Designing a minibinder against a DUF4387 protein

The starting design is an 83-residue minibinder that lays two helices and their connecting loop against a DUF4387 domain-containing protein from Eubacteriales. All structures and binding verdicts here are computed predictions, not measurements.

Target: MKKLIDYTKILRSKNAGPLFITFDLIFNNSNDMEYVSENLKKEMIAKAYGVAENKIDIICYRVVNSIKITFPRKNISGCLADNDIYGCQQHMPLANIEI

Starting binder: GLEEEIEEIKALLRNVNSIDAEEMQEIVEEFEKYLRRLIRTYGKEVVREMKSILERNIDEFKDDPKAYAFLRNLISAMERVLQ

A model of the two together, with the target as the first chain:
């Protein structure tokens, strides 16, 4: 298995208003995008971020080889504990998921 | 049909404010690669049809300058592959 980031050309996080965070994944090719769409499960994201599965939205944009993931922002103290090495880069738990 | 592809494009346009200029450039590049694959598989007519559908929907985005500009960039990519 490989880390999620190893399939991506771009993996970035952004705030979506005050209550949500989004992640934009752009892939190198359609095969990697399809593999990730099939194997990246909401349960894995829920475990990595401490968010309920039913709050996670995953949208695949096949016409542009990308996936958007959106869920409510986690408690900031939990985020800092998990990501302090990289200055609270919120995408790192997602990037390190193995699939 | 093209219904899934058109809905994906519309969803991108509705979410344009979450997309910065560098991401937009990468997305347009990936769209152009996708269009070239469509042409290899189905011929240019499928891209002409997609372009026609998007042009008929352009008024939906006329009051959002960023979405309108993004849509124009996608249409320009379709024009490039049709040349």
């Amino acid at each position: 298995m490989k880390k999620l980031i190893d399939y991506t050309k771009i993996l970035r996080s952004k705030n979506a208003g005050p209550l949500f965070i989004t992640f934009d994944l752009i892939f190198n090719n359609s095969n990697d995008m399809e593999y990730v769409s099939e194997n990246l499960k909401k349960e894995m994201i829920a475990k990595a971020y401490g968010v309920a599965e039913n709050k996670i939205d995953i949208i695949c944009y096949r016409v542009v080889n990308s996936i958007k993931i959106t869920f409510p922002r986690k408690n900031i103290s939990g985020c800092l504990a998990d990501n302090d090495i990289y200055g609270c880069q919120q995408h790192m738990p997602l990037a390190n998921i193995e699939i | 049909g093209l219904e899934e592809e058109i809905e994906e494009i519309k969803a991108l346009l509705r979410n344009v404010n979450s997309i910065d200029a560098e991401e937009m450039q990468e997305i347009v590049e990936e769209f152009e690669k996708y269009l070239r694959r469509l042409i290899r598989t189905y011929g240019k007519e499928v891209v002409r049809e997609m372009k026609s559908i998007l042009e008929r929907n352009i008024d939906e985005f006329k009051d959002d300058p960023k979405a309108y500009a993004f849509l124009r960039n996608l249409i320009s990519a379709m024009e490039r592959v049709l040349q």

The binder's Leu12, Ile27, Phe31 and Tyr34 cover a hydrophobic patch formed by target Tyr61, Val63 and Val64. Alongside, acidic binder residues pair with target Lys9, Arg12 and Lys14. Every mutation is made in the binder, on the current lead, meaning the best design so far.

Problem: Phe31 rests on target Val63 and Val64. After Phe31Gln, does predicted binding go down?

Solution: Yes, it goes down. No reliable pose emerges, but a polar amide is probably a poor substitute for a ring against valines.

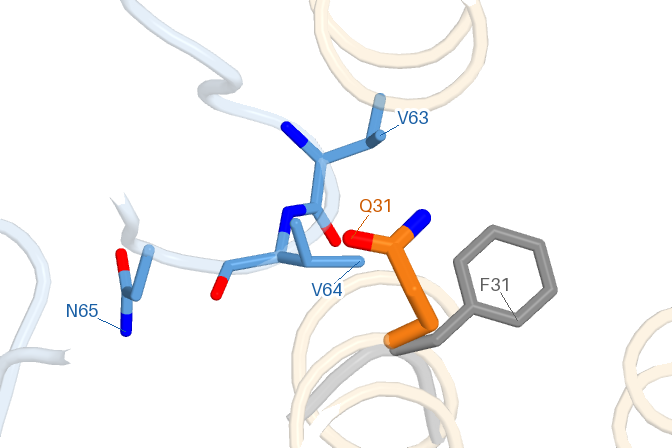
Phe31Gln overlaid on the earlier pose near target Val63 and Val64, with the old side chain gray, the new one orange and target residues blue. Dashes in these pictures mark polar contacts in a single prediction; only those that persist from model to model count as bonds in the text.

Problem: Glu8 lies along target Tyr61, Arg62 and Val63, hydrogen bonding to the backbone of Arg62 and Val63. Would Glu8Arg improve the binder?

Solution: Probably not; it looks worse, and its placement is uncertain. Arginine's side chain cannot accept hydrogen bonds as glutamate's does, and may repel target Arg62.

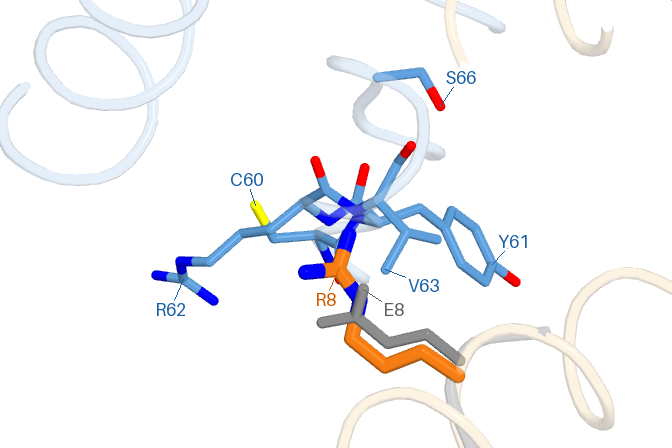
Glu8Arg overlaid on the earlier pose near target Tyr61, Arg62 and Val63.

Problem: Ala11 grazes target Tyr61, and Ile19 grazes target Lys14. Is Ala11His with Ile19Arg better, worse or a tie?

Solution: Worse, by prediction, with no dependable pose. Histidine might crowd the tyrosine, or arginine repel the lysine; this mutant cannot tell us which.

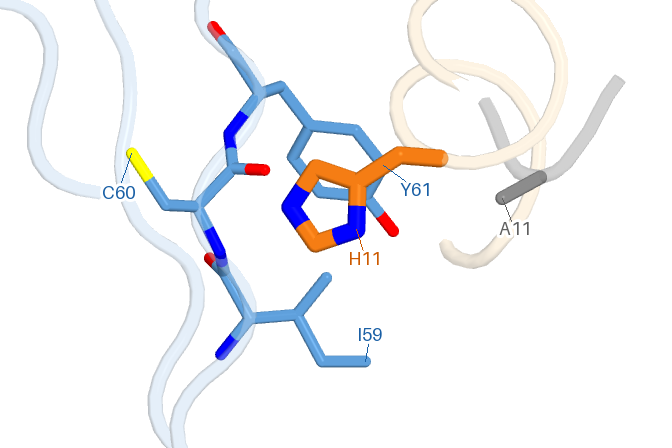
Ala11His overlaid on the earlier pose near target Ile59, Cys60 and Tyr61.

Problem: Glu8 holds the target's loop backbone, while Glu23 touches target Arg12 and pairs with Lys14, close to Asp24. Do Glu8Val and Glu23Arg together lower predicted binding?

Solution: Yes, they do, and the pose becomes unclear. Lost backbone hydrogen bonds, a reversed charge beside basic residues, or both could be responsible.

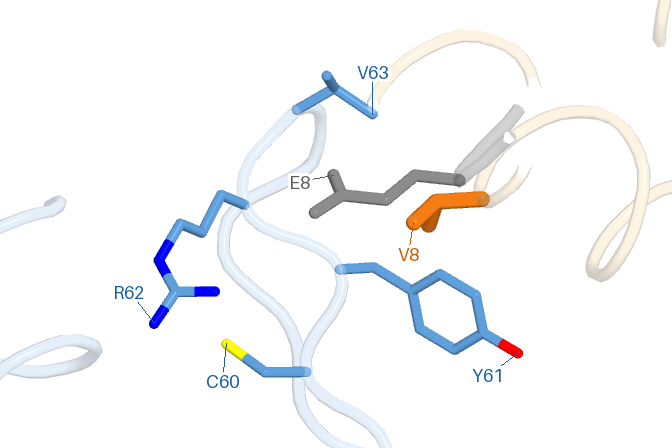
Glu8Val overlaid on the earlier pose near target Tyr61, Arg62 and Val63.

Problem: Glu30 forms a salt bridge with target Lys9, touches Val64 and hydrogen bonds to Asn65. Leu38 has no persistent target contact. Would Glu30Asn with Leu38Met make the binder better?

Solution: Probably, yes; it looks far better and becomes the current lead. Asn30 hydrogen bonds to the backbone of target Phe27 and Val64 and still leans on Val64, while Met38 finds no lasting partner. Elsewhere, binder Asn15 reaches target Lys68, binder Glu22 and Glu23 reach target Ile10, and binder Lys33 no longer sits near the like charge of target Lys9. The shorter amide plausibly lets the helix settle closer, though the two mutations' contributions are not separated.

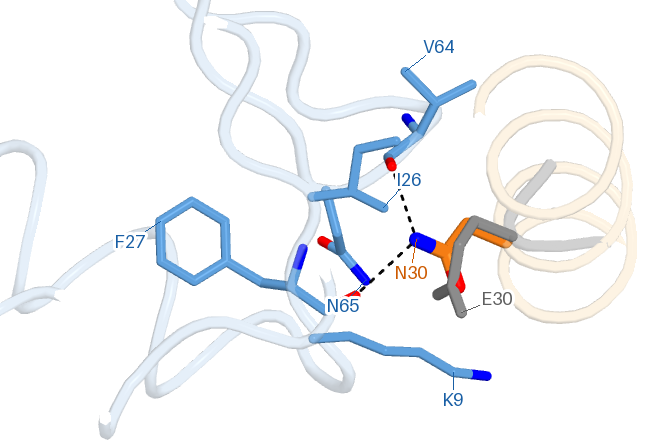
Glu30Asn with target Lys9, Phe27, Val64 and Asn65.

Problem: Leu12 nestles against target Tyr61 and Val64. How would you tag Leu12His: better, worse or tie?

Solution: Far worse, in the prediction, with no convincing pose. A polar ring probably suits this greasy spot poorly.

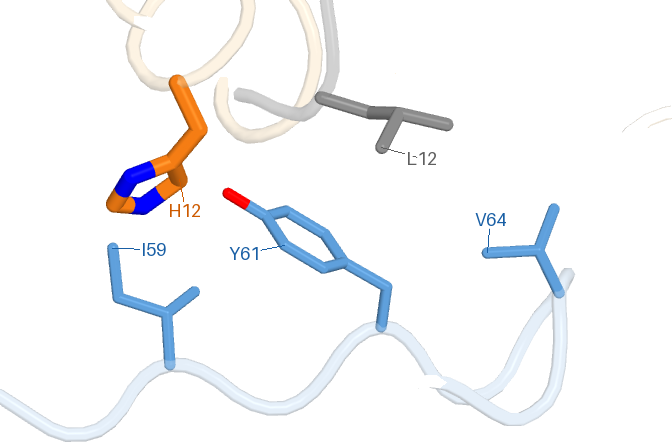
Leu12His overlaid on the earlier pose near target Ile59, Tyr61 and Val64.

Problem: Ile19, in the binder's loop, now just brushes target Lys68. After Ile19Tyr, does predicted binding fall?

Solution: No, it rises instead, and the mutation is kept. Tyr19 lies against target Asp24 and Lys68. Its long ring and polar tip seem suited to charged surface that isoleucine scarcely reaches.

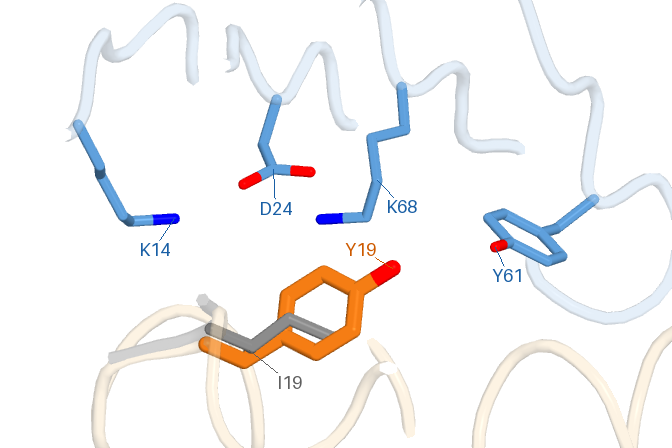
Ile19Tyr with target Lys14, Asp24, Tyr61 and Lys68.

Problem: Glu8 still touches target Tyr61 and hydrogen bonds to the backbone of Arg62 and Val63. Would Glu8Phe help?

Solution: Probably not; it looks far worse and cannot be placed reliably. Like arginine and valine, phenylalanine lacks a side-chain acceptor, suggesting that those hydrogen bonds matter more than bulk.

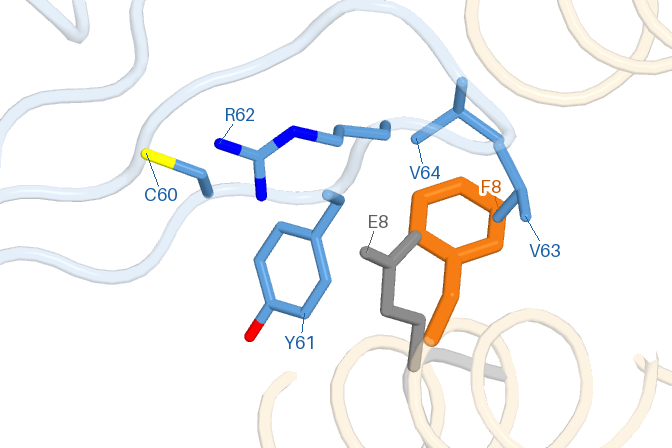
Glu8Phe overlaid on the earlier pose near target Tyr61, Arg62 and Val63.

Problem: Glu26 pairs with target Lys9 and touches Ile10 and Ile26, while Phe31 covers target Val63 and Val64. Is Glu26Tyr with Phe31Ile better, worse or level?

Solution: Far worse, as modelled. Tyr26 still meets target Lys9 and Ile10 but loses the salt bridge and Ile26, and Ile31 only skims the valines. Binder Glu8 also trades its hold on target Val63 for a salt bridge with Arg62, among other shifts. Either mutation could drive the decline.

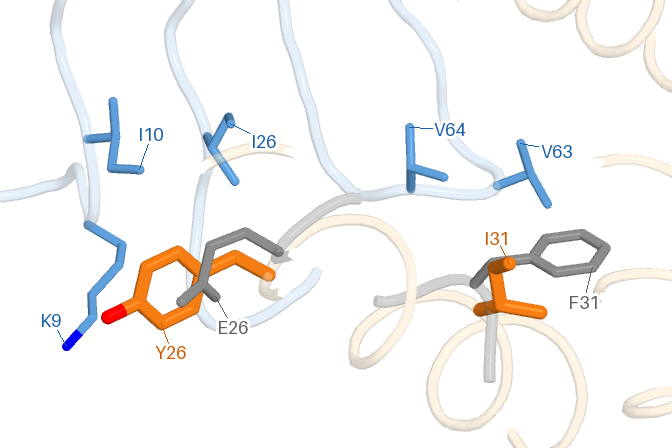
Glu26Tyr and Phe31Ile with target Lys9, Ile10, Ile26, Val63 and Val64.

Problem: Glu23 pairs with target Lys14 and touches Ile10 and Ile26, while binder Ile27 sits on target Ile26 and Val64. Do Glu23Leu and Ile27Asp together weaken predicted binding?

Solution: Yes, sharply, leaving no trustworthy pose. Removing a salt bridge and pushing a charge into hydrophobic surroundings are both plausible costs.

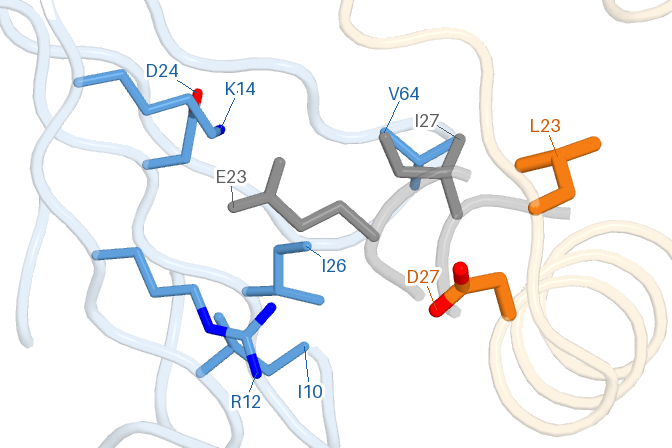
Glu23Leu and Ile27Asp overlaid on the earlier pose near target Ile10, Lys14, Ile26 and Val64.

Problem: Ala11 hardly reaches target Tyr61, whereas Leu12 presses on both that ring and target Val64. Would Ala11Gln with Leu12Pro improve things?

Solution: Probably not; the mutant looks far worse, its pose unresolved. Proline likely disturbs the helix and sacrifices leucine's packing, though glutamine may contribute.

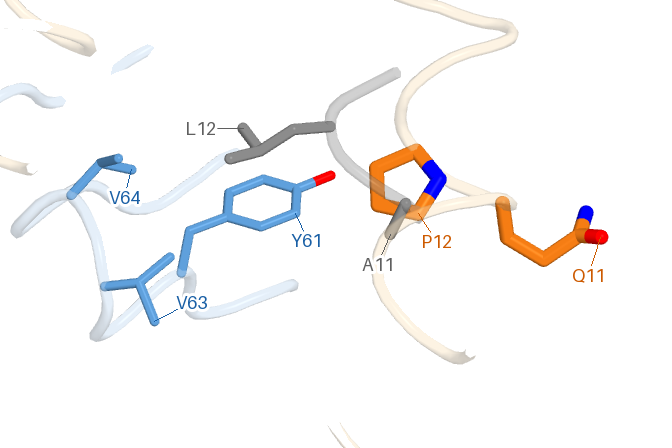
Ala11Gln and Leu12Pro overlaid on the earlier pose near target Tyr61, Val63 and Val64.

Problem: Asn30 hydrogen bonds to the backbone of target Phe27 and Val64. Which tag fits Asn30Ala: better, worse or tie?

Solution: Worse, by a large predicted margin. Ala30 still touches target Val64, but the hydrogen bonds vanish, and binder Asn15 leaves target Lys68. Since binder Met38 remains, this supports a role for the amide itself.

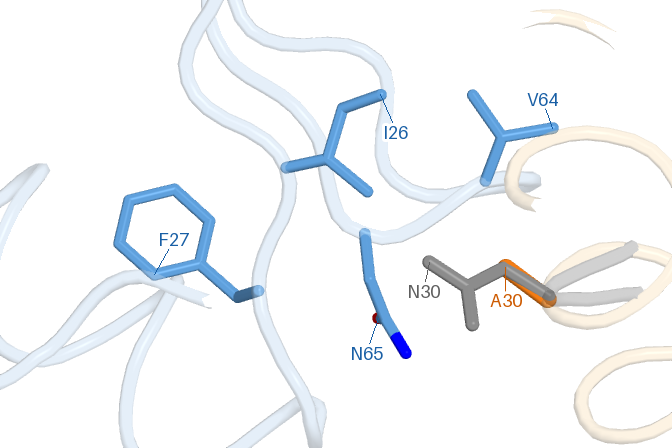
Asn30Ala with target Ile26, Phe27, Val64 and Asn65.

Problem: Tyr34 leans on target Val63. After Tyr34His, does predicted binding drop?

Solution: No, it stays about level, and the current lead keeps tyrosine. His34 also meets target Val63, so either ring apparently serves.

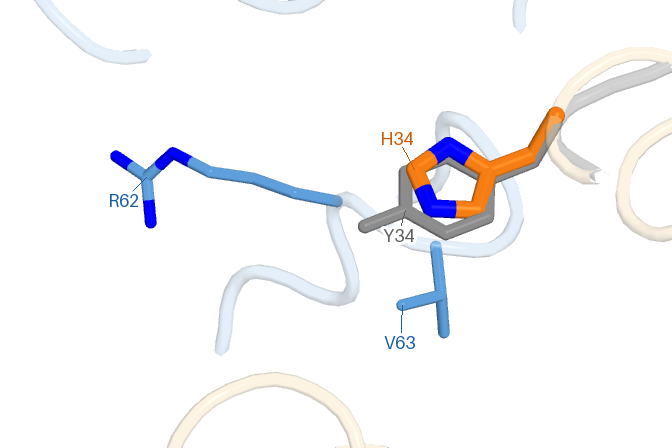
Tyr34His with target Arg62 and Val63.

Problem: Glu23 touches target Ile10 and Ile26 and pairs with Lys14, but lies near the like charge of Asp24. Would Glu23Thr make the binder better?

Solution: Probably not; it looks worse. Thr23 retains only target Ile26. A backbone hydrogen bond to target Lys14 passes from binder Ser18 to Asn17, and binder Glu22 and Glu26 lose some packing. Glutamate's reach and salt bridge seem to outweigh the repulsion.

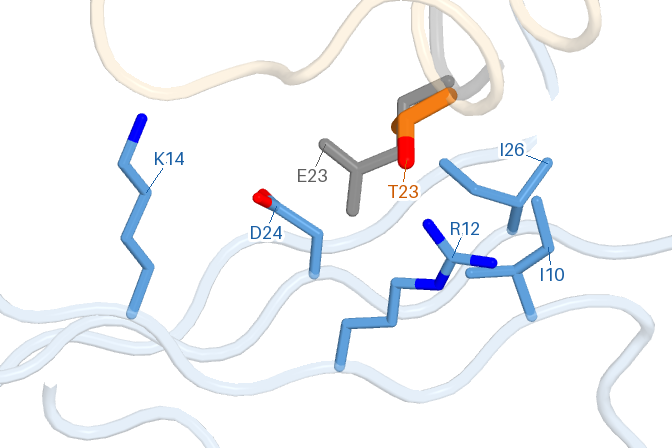
Glu23Thr with target Ile10, Lys14, Asp24 and Ile26.

Problem: Binder Ile27 rests against target Ile26 and Val64. Is Ile27Leu better, worse or a tie?

Solution: Better, by prediction, and it becomes the current lead. Leu27 has the same partners, so the contacts do not explain the gain. Leucine's greater preference for helices may help.

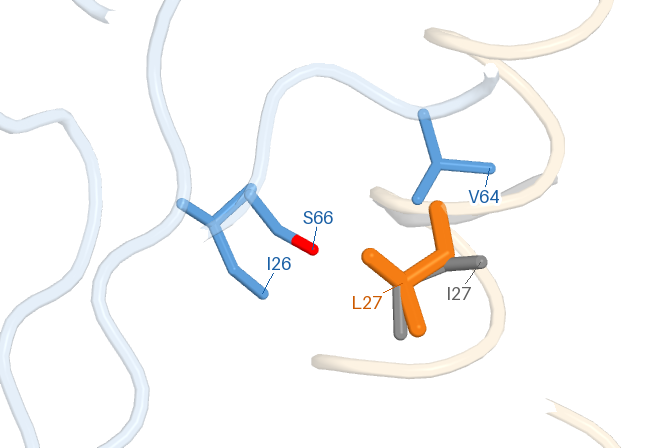
Ile27Leu with target Ile26, Val64 and Ser66.

Problem: Leu12 sits on target Tyr61 and Val64, and Glu23 now pairs with target Arg12 as well as Lys14. Do Leu12Phe and Glu23Tyr together reduce predicted binding?

Solution: Yes, greatly, and no clear pose remains. The larger rings may crowd the interface, and tyrosine cannot replace the salt bridges, but neither mutation is tested alone.

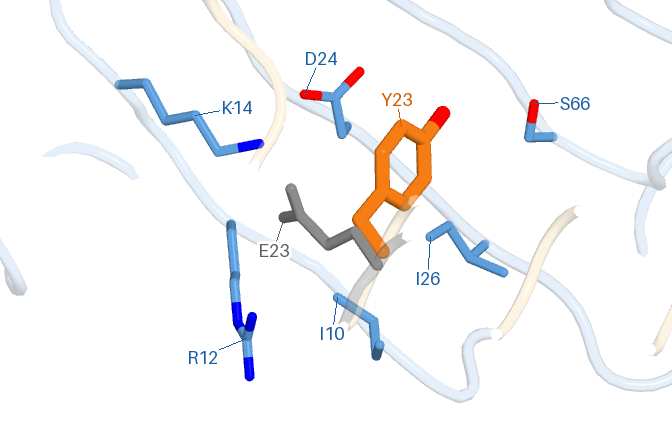
Glu23Tyr overlaid on the earlier pose near target Arg12, Lys14, Asp24 and Ile26.

The best design overall carries Ile19Tyr, Ile27Leu, Glu30Asn and Leu38Met. It is predicted to be far better than the start, with a confidently modelled interface.

Final binder: GLEEEIEEIKALLRNVNSYDAEEMQELVENFEKYLRRMIRTYGKEVVREMKSILERNIDEFKDDPKAYAFLRNLISAMERVLQ

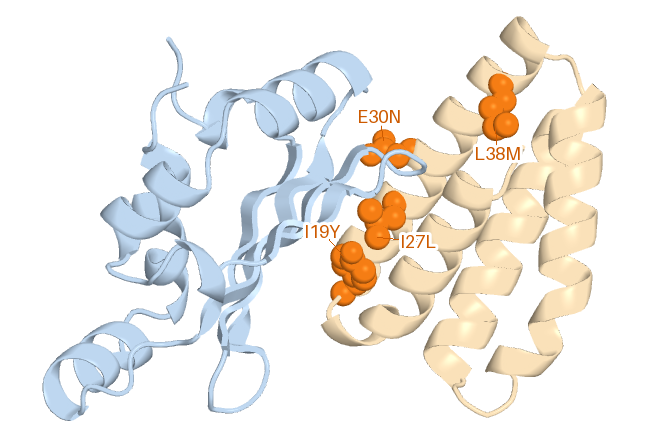
The final complex, with the target pale blue, the binder pale orange and the mutated side chains as orange spheres.

What, then, does this target want? The predictions favor side chains that hydrogen bond to its exposed backbone: glutamate at binder position 8 for target Arg62 and Val63, and asparagine at 30 for target Phe27 and Val64. They also favor hydrophobic cover over target Ile26, Tyr61, Val63 and Val64, supplied by leucines at binder positions 12 and 27 and phenylalanine at 31. Position 34 accepts tyrosine or histidine.

On the charged side, they favor tyrosine at binder position 19 against target Asp24 and Lys68, and glutamate at 23 facing target Arg12 and Lys14. Glutamate at 26, facing target Lys9, seems worth keeping, though the evidence comes from a double mutant. They argue against giving up the backbone hydrogen bonds, removing the acid at 23, or putting polar residues or proline into the central hydrophobic contacts.